# Shaping a minibinder against a Schistosoma ubiquitin-like domain

A leucine stands just beyond the end of a helix in the target, a ubiquitin-like domain-containing protein from Schistosoma. It begins a loop that runs through a glycine to an aspartate and an arginine.

Target sequence: MSNFVNLIITTNASKLRSEKRFPLDINVGQLKEKLVLVTGCDNRTMKIELFDKDDKSLGQLVGDDKPLWDFGVEDGMHIHITDLTTQDGAYDQTEEPAETSNCQLKSMQNVKIQC

Starting minibinder, 64 residues: SPPISAKMRRLIIRIGHLIYQRLLLVKENGGKSEAEKIVAKMSEDKIERLVYDLVMLTIALLEQ

Predicted complex (target, then binder):
Amino acid sequence: MSNFVNLIITTNASKLRSEKRFPLDINVGQLKEKLVLVTGCDNRTMKIELFDKDDKSLGQLVGDDKPLWDFGVEDGMHIHITDLTTQDGAYDQTEEPAETSNCQLKSMQNVKIQC
Amino acid sequence: SPPISAKMRRLIIRIGHLIYQRLLLVKENGGKSEAEKIVAKMSEDKIERLVYDLVMLTIALLEQ
């Protein structure tokens, strides 16, 4: 049977904190694909840093072909996804996008009427 | 042909992320239209796959 791990997800693209369950038998590349829509980050350029339950960094998940269990991932750990701090240089100033904060309130005020 | 720019790819992905978040809200709250009723019955995983496939197809078509 496949083993699962529940991870806390954060990103430099928003202040949101998500929690999501992943199979331990996927590799890092597959994890990146699963993070695209959750984080809005490009899987080609995202970097994933692993933190233990005390928020101590355990390093980056490097090696797209390596399965998650190679990194000692456990329930309740935290991954932080950084979107492209190096390549495009579209690094204006802050890392606190207001748009993402609005999406994370999950408010349906006017949107329900329009589809 | 050259791939689309990194900025364009990132924009398409960000739009997909926003669409995904909106569809999750429709799933949680329901809706009036037939499309919204269909979304409300879908699992979160199916919604994610649908939006992801749409995003990747869009990128692929732009790179033709």

This leucine, target Leu37, initially meets Tyr20 from the binder's first helix and Val51 and Tyr52 from its third. Below, target residues are always identified as such, and all others belong to the binder. Every structure and outcome here is a computational prediction, not a measurement.

## Candidate 1

Val26Ile in helix 1 and Glu36Ala in helix 2 are together predicted to improve binding. Neither position holds a steady target contact before or after, so although the binder shifts, the contacts do not explain the gain. Both replacements are carried forward.

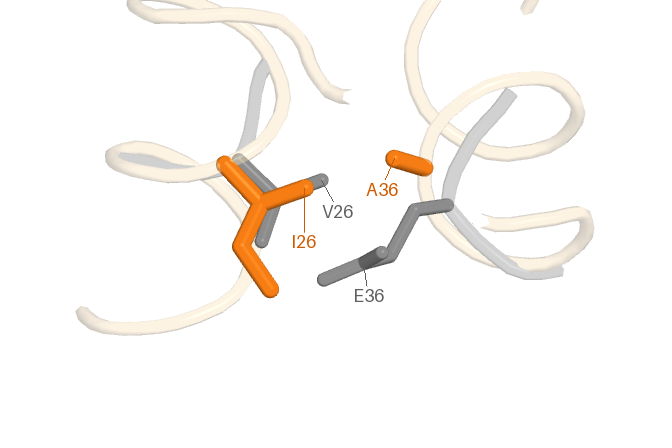
Val26Ile and Glu36Ala, with old side chains gray and new ones orange; target residues, blue in close-ups, are too distant to appear here. Here and below, any dashes link polar atoms that lie close in one sampled model; the text counts only contacts that most of the models share.

## Candidate 2

With Arg10Ser and Leu11Ile in helix 1, the modelled interface is about as good as before. Arg10 rests against target Thr85 and hydrogen-bonds to its backbone, whereas serine only grazes that loop. Ile11 brushes target Tyr91. The arginine's contacts appear dispensable in this design, but neither replacement is kept.

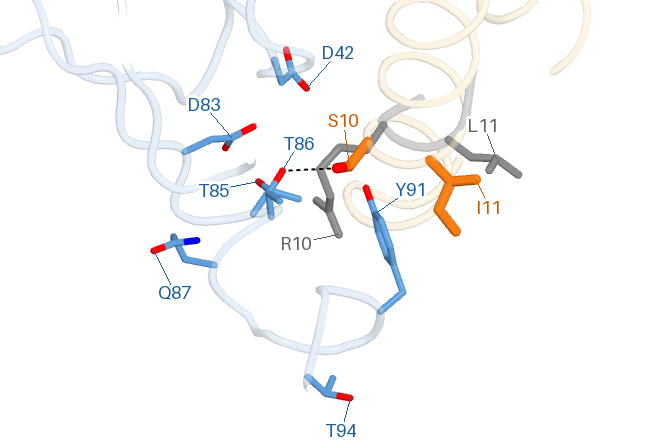
Arg10Ser and Leu11Ile with target Thr85, Thr86 and Tyr91.

## Candidate 3

Ile13Trp with Arg14Leu is far inferior by the score. In helix 1, Ile13 fits against target Val36, Gly40 and Asp42, while Arg14 hardly reaches target Ala13. The candidate cannot be placed reliably. Tryptophan may be too bulky so near the target backbone, though the leucine could contribute.

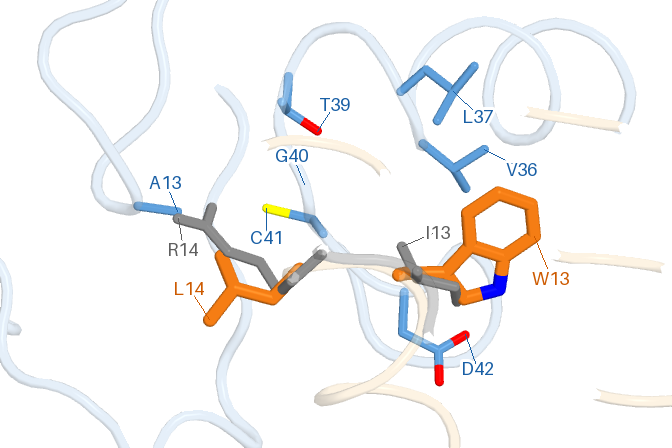
Ile13Trp and Arg14Leu with target Ala13, Val36, Gly40 and Asp42.

## Candidate 4

Combining Arg14Glu and Val51Asp is predicted to impair binding severely, and no dependable arrangement emerges. Val51 ordinarily lies against target Leu37. A carboxylate there would probably lose water without gaining a polar partner, although its effect cannot be separated from the charge reversal at position 14.

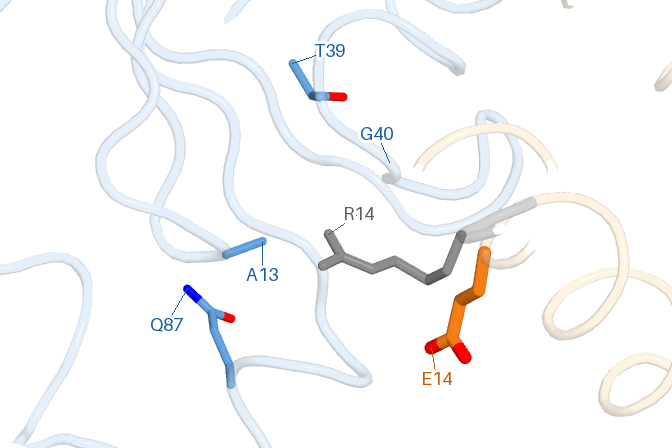
Arg14Glu with target Ala13, Thr39, Gly40 and Gln87.

## Candidate 5

When His17Asp accompanies Glu48Ala, the modelled interface deteriorates sharply. His17 in helix 1 hydrogen-bonds to the backbone of target Leu37 and lies against target Thr39 and Gly40. Glu48 in helix 3 forms a salt bridge with target Lys20. The candidate's position is uncertain, suggesting that at least one of these polar residues helps locate the binder.

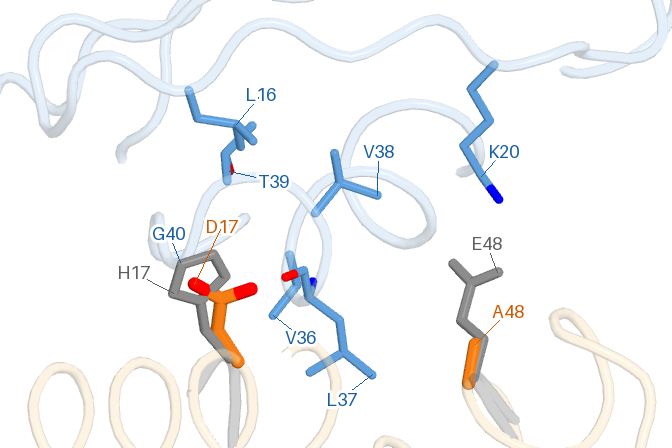
His17Asp and Glu48Ala, overlaid on the earlier pose, with target Lys20, Leu37, Thr39 and Gly40.

## Candidate 6

Lys7Asp in helix 1 and Asp45Trp in helix 3 give a candidate that is inferior by the score. Position 7 has no lasting contact in either form, and position 45 trades a faint touch on target Lys20 for one on target Lys34. The binder moves, but these marginal contacts offer no clear cause.

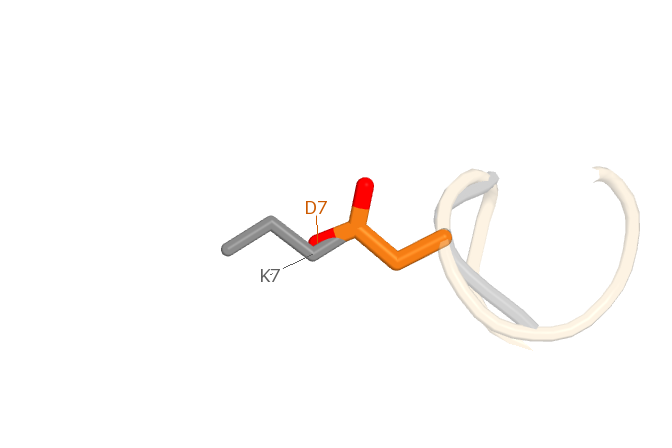
Lys7Asp, with no target residue near enough to draw.

## Candidate 7

Arg9Phe and Arg14Met, both in helix 1, are predicted to impair binding greatly. Arg9 makes a salt bridge to target Asp42 and a hydrogen bond to target Asn43, despite the nearby positive charge of target Arg44. Phenylalanine preserves the packing but neither polar bond, and Ile13 loses target Asp42. Position 14 remains peripheral, so the missing arginine bonds are the likelier cause.

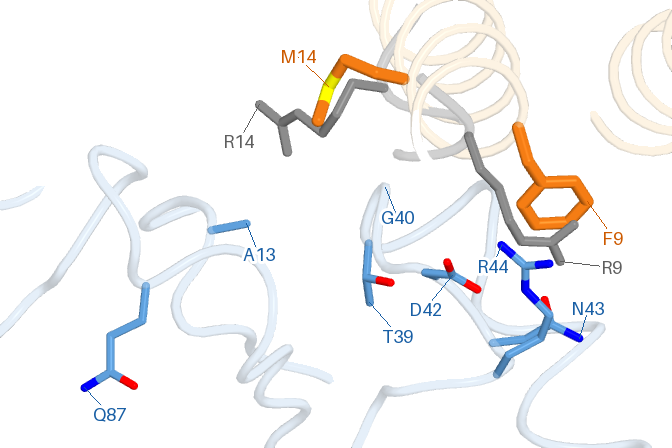
Arg9Phe and Arg14Met with target Gly40, Asp42, Asn43 and Arg44.

## Candidate 8

The modelled interface deteriorates markedly with Arg10Glu and Tyr20Trp. Glu10 loses the backbone hydrogen bond to target Thr85. Trp20 reaches target Val38 as well as target Leu37, but the binder shifts, separating His17 from target Thr39 and Tyr52 from target Leu37. Either the larger ring or the reversed charge could be disturbing the fit.

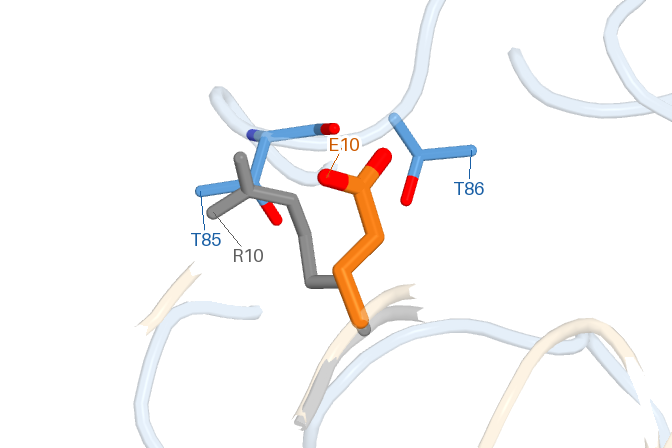
Arg10Glu with target Thr85 and Thr86.

## Candidate 9

Lys7Arg and Arg10Leu leave predicted binding essentially unchanged. Arg7 gains a salt bridge to target Asp88, while Leu10 lies against target Thr85 and Thr86 without arginine's hydrogen bond. Gain and loss may cancel, or both may be small. Candidate 1 remains the best design so far.

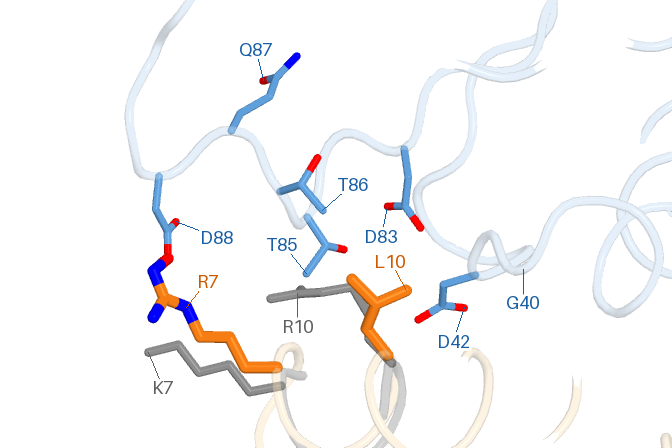
Lys7Arg and Arg10Leu with target Thr85, Thr86 and Asp88.

## Candidate 10

Pairing Arg10Ala with Tyr52Lys is predicted to impair binding. Ala10 gives up the hold on target Thr85. Lys52 hydrogen-bonds to the backbone of target Glu33, but forfeits tyrosine's packing against target Val36 and Leu37. Since position 10 has tolerated serine and leucine, losing the ring over these nonpolar side chains is the more plausible explanation.

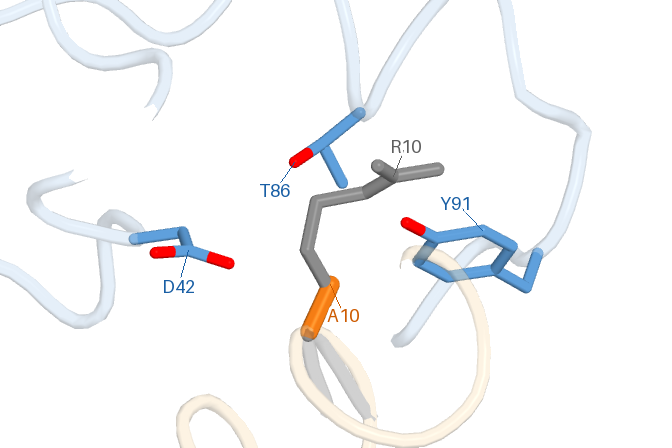
Arg10Ala with target Asp42, Thr86 and Tyr91.

## Candidate 11

With Arg14Trp and Gln21Met in helix 1, the modelled interface improves. Both old residues only skim the target. Now Trp14 settles against target Ala13 and Gly40, whose small size suits a broad ring, and Met21 meets the nonpolar target Leu16 and Val38.

As the binder shifts, Arg10 adds a salt bridge and packing with target Asp83, plus a hydrogen bond to the backbone of target Gly40. Neither replacement can take sole credit, and both join the best design so far.

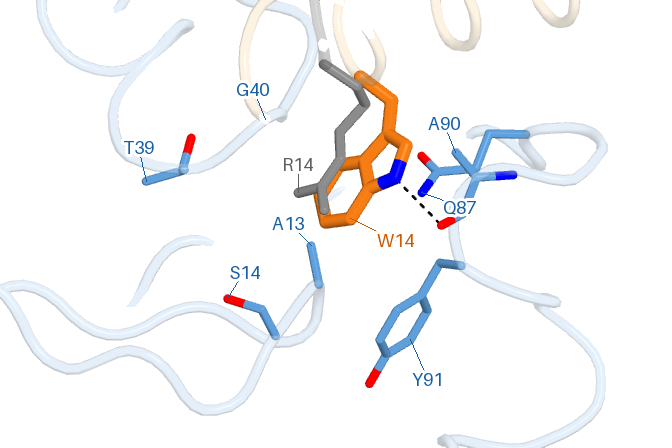
Arg14Trp with target Ala13, Ser14, Thr39 and Gly40.

## Candidate 12

Lys7Arg together with Arg10Ser is far inferior by the score. Arg7 finds no steady partner this time. Ser10 hydrogen-bonds to target Thr86 and Tyr91 in place of arginine's links to target Gly40, Asp83 and Thr85. The binder moves, gaining some packing but losing contacts at Arg9, Ile13 and Trp14. Both replacements appear in earlier neutral pairs, so Arg10 may matter more now that it has additional partners.

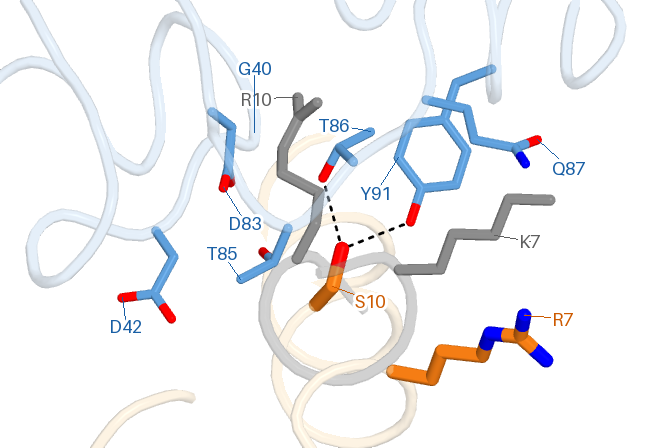
Lys7Arg and Arg10Ser with target Gly40, Asp83, Thr85, Thr86 and Tyr91.

## Candidate 13

Ile13His and, in helix 3, Met56Lys are predicted to impair binding. His13 contacts target Cys41 and Asp42 but leaves target Val36 and Gly40. Whereas Met56 scarcely meets the target, Lys56 bonds to target Asp42 and Asn43. In the shifted complex Arg10 gains contacts, but Arg9, Trp14 and His17 lose some. The new bonds apparently do not repay the disturbed fit.

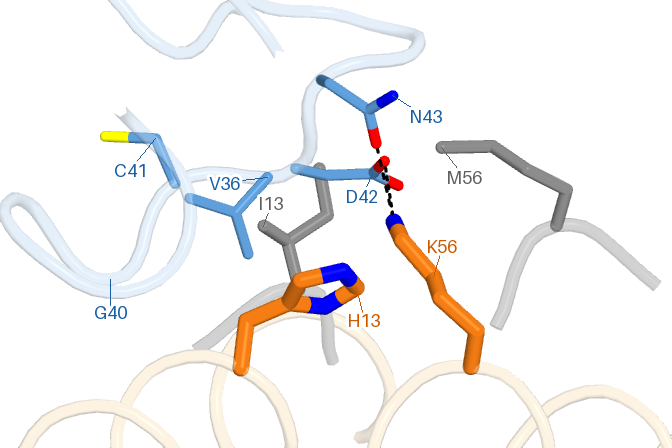
Ile13His and Met56Lys with target Val36, Cys41, Asp42 and Asn43.

## Candidate 14

When Ile13His comes instead with Leu25Lys in helix 1, the modelled interface deteriorates greatly. Position 25 makes no steady contact either way. His13 again leaves target Val36 and Gly40, with the same losses at Arg9, Trp14 and His17, although His17 and Glu48 find new partners. The repeated pattern suggests that a polar ring substitutes poorly for isoleucine here.

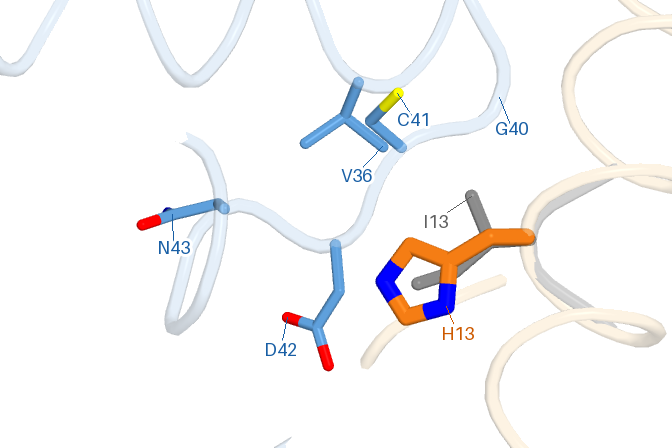
Ile13His with target Val36, Gly40, Cys41 and Asp42.

## Candidate 15

Ile13Phe with His17Ala is predicted to impair binding severely, leaving no trustworthy placement. Alanine cannot make histidine's hydrogen bond to target Leu37, and phenylalanine may crowd the space beside target Gly40. Every ring tried at position 13 accompanies a loss, though always alongside another replacement.

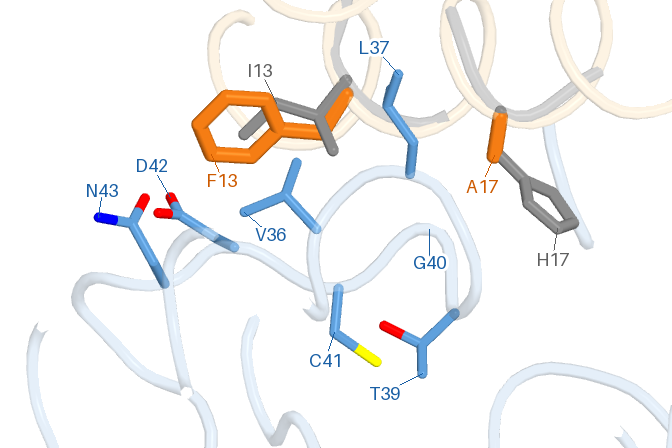
Ile13Phe and His17Ala, overlaid on the earlier pose, with target Val36, Leu37, Thr39 and Gly40.

## Candidate 16

Lys7His and Trp14Asn make the design far inferior by the score. Position 7 loses only glancing contacts with target Thr86 and Asp88. Asn14 merely brushes target Gly40 and misses target Ala13, while Arg10 in the repositioned binder loses its packing against target Asp83. This supports the inference that tryptophan's broad surface helps seat helix 1.

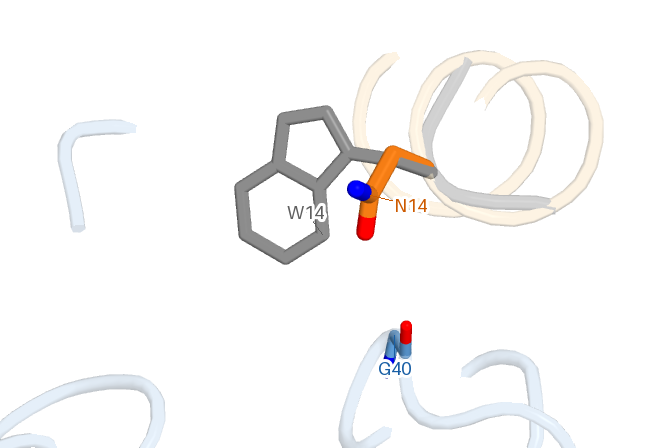
Trp14Asn with target Gly40.

## Candidate 17

After Arg9Leu and Leu11Phe, the modelled interface deteriorates steeply. Leu9 cannot reproduce the bonds to target Asp42 and Asn43, and Phe11 loses a faint contact with target Gln87. The binder shifts, adding contacts at Tyr20 and Glu48 but shedding packing at Arg10, Ile13 and Trp14. As in candidate 7, a nonpolar side chain seems ill suited to position 9.

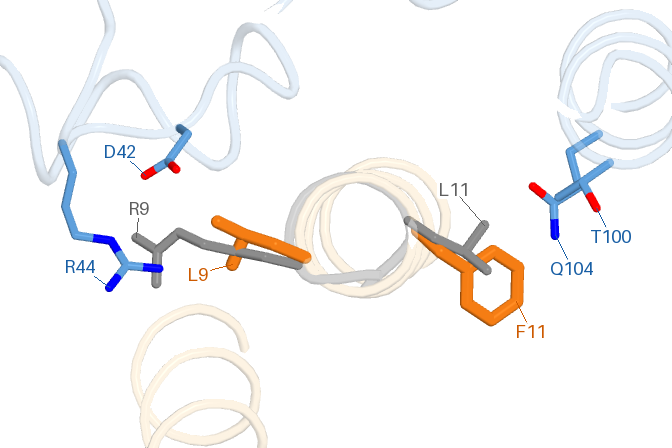
Arg9Leu and Leu11Phe with target Asp42, Arg44, Thr100 and Gln104.

## What the target wants from a binder

Candidate 11 is the best design overall. It carries Arg14Trp, Gln21Met, Val26Ile and Glu36Ala, has a confidently modelled interface, and is predicted to bind far better than the starting design.

Final sequence: SPPISAKMRRLIIWIGHLIYMRLLLIKENGGKSEAAKIVAKMSEDKIERLVYDLVMLTIALLEQ

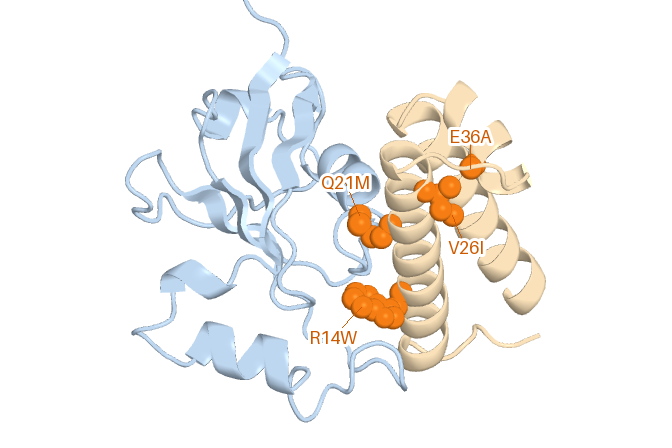
The final complex, with the target pale blue, the binder pale orange and side chains that differ from the start as orange spheres.

The predictions favor nonpolar packing around target Leu37, supplied by Tyr20, Val51 and Tyr52, with Glu48 pairing with target Lys20 alongside. Along helix 1 they favor a compact aliphatic residue at 13, a broad aromatic one at 14 and a flexible nonpolar one at 21. They also favor specific polar partners: His17 for the backbone of target Leu37, Arg9 for target Asp42 and Asn43, and, once Trp14 and Met21 are present, Arg10 for target Gly40, Asp83 and Thr85.

They disfavor rings at 13, nonpolar residues at 9, charges at 51 or 52, a larger ring at 20, and the removal of His17 or Trp14. Because the replacements come in pairs, each preference remains an inference. New contacts tend to be favored when they add to the existing fit along the target loop from Leu37 to Arg44, and disfavored when they displace it.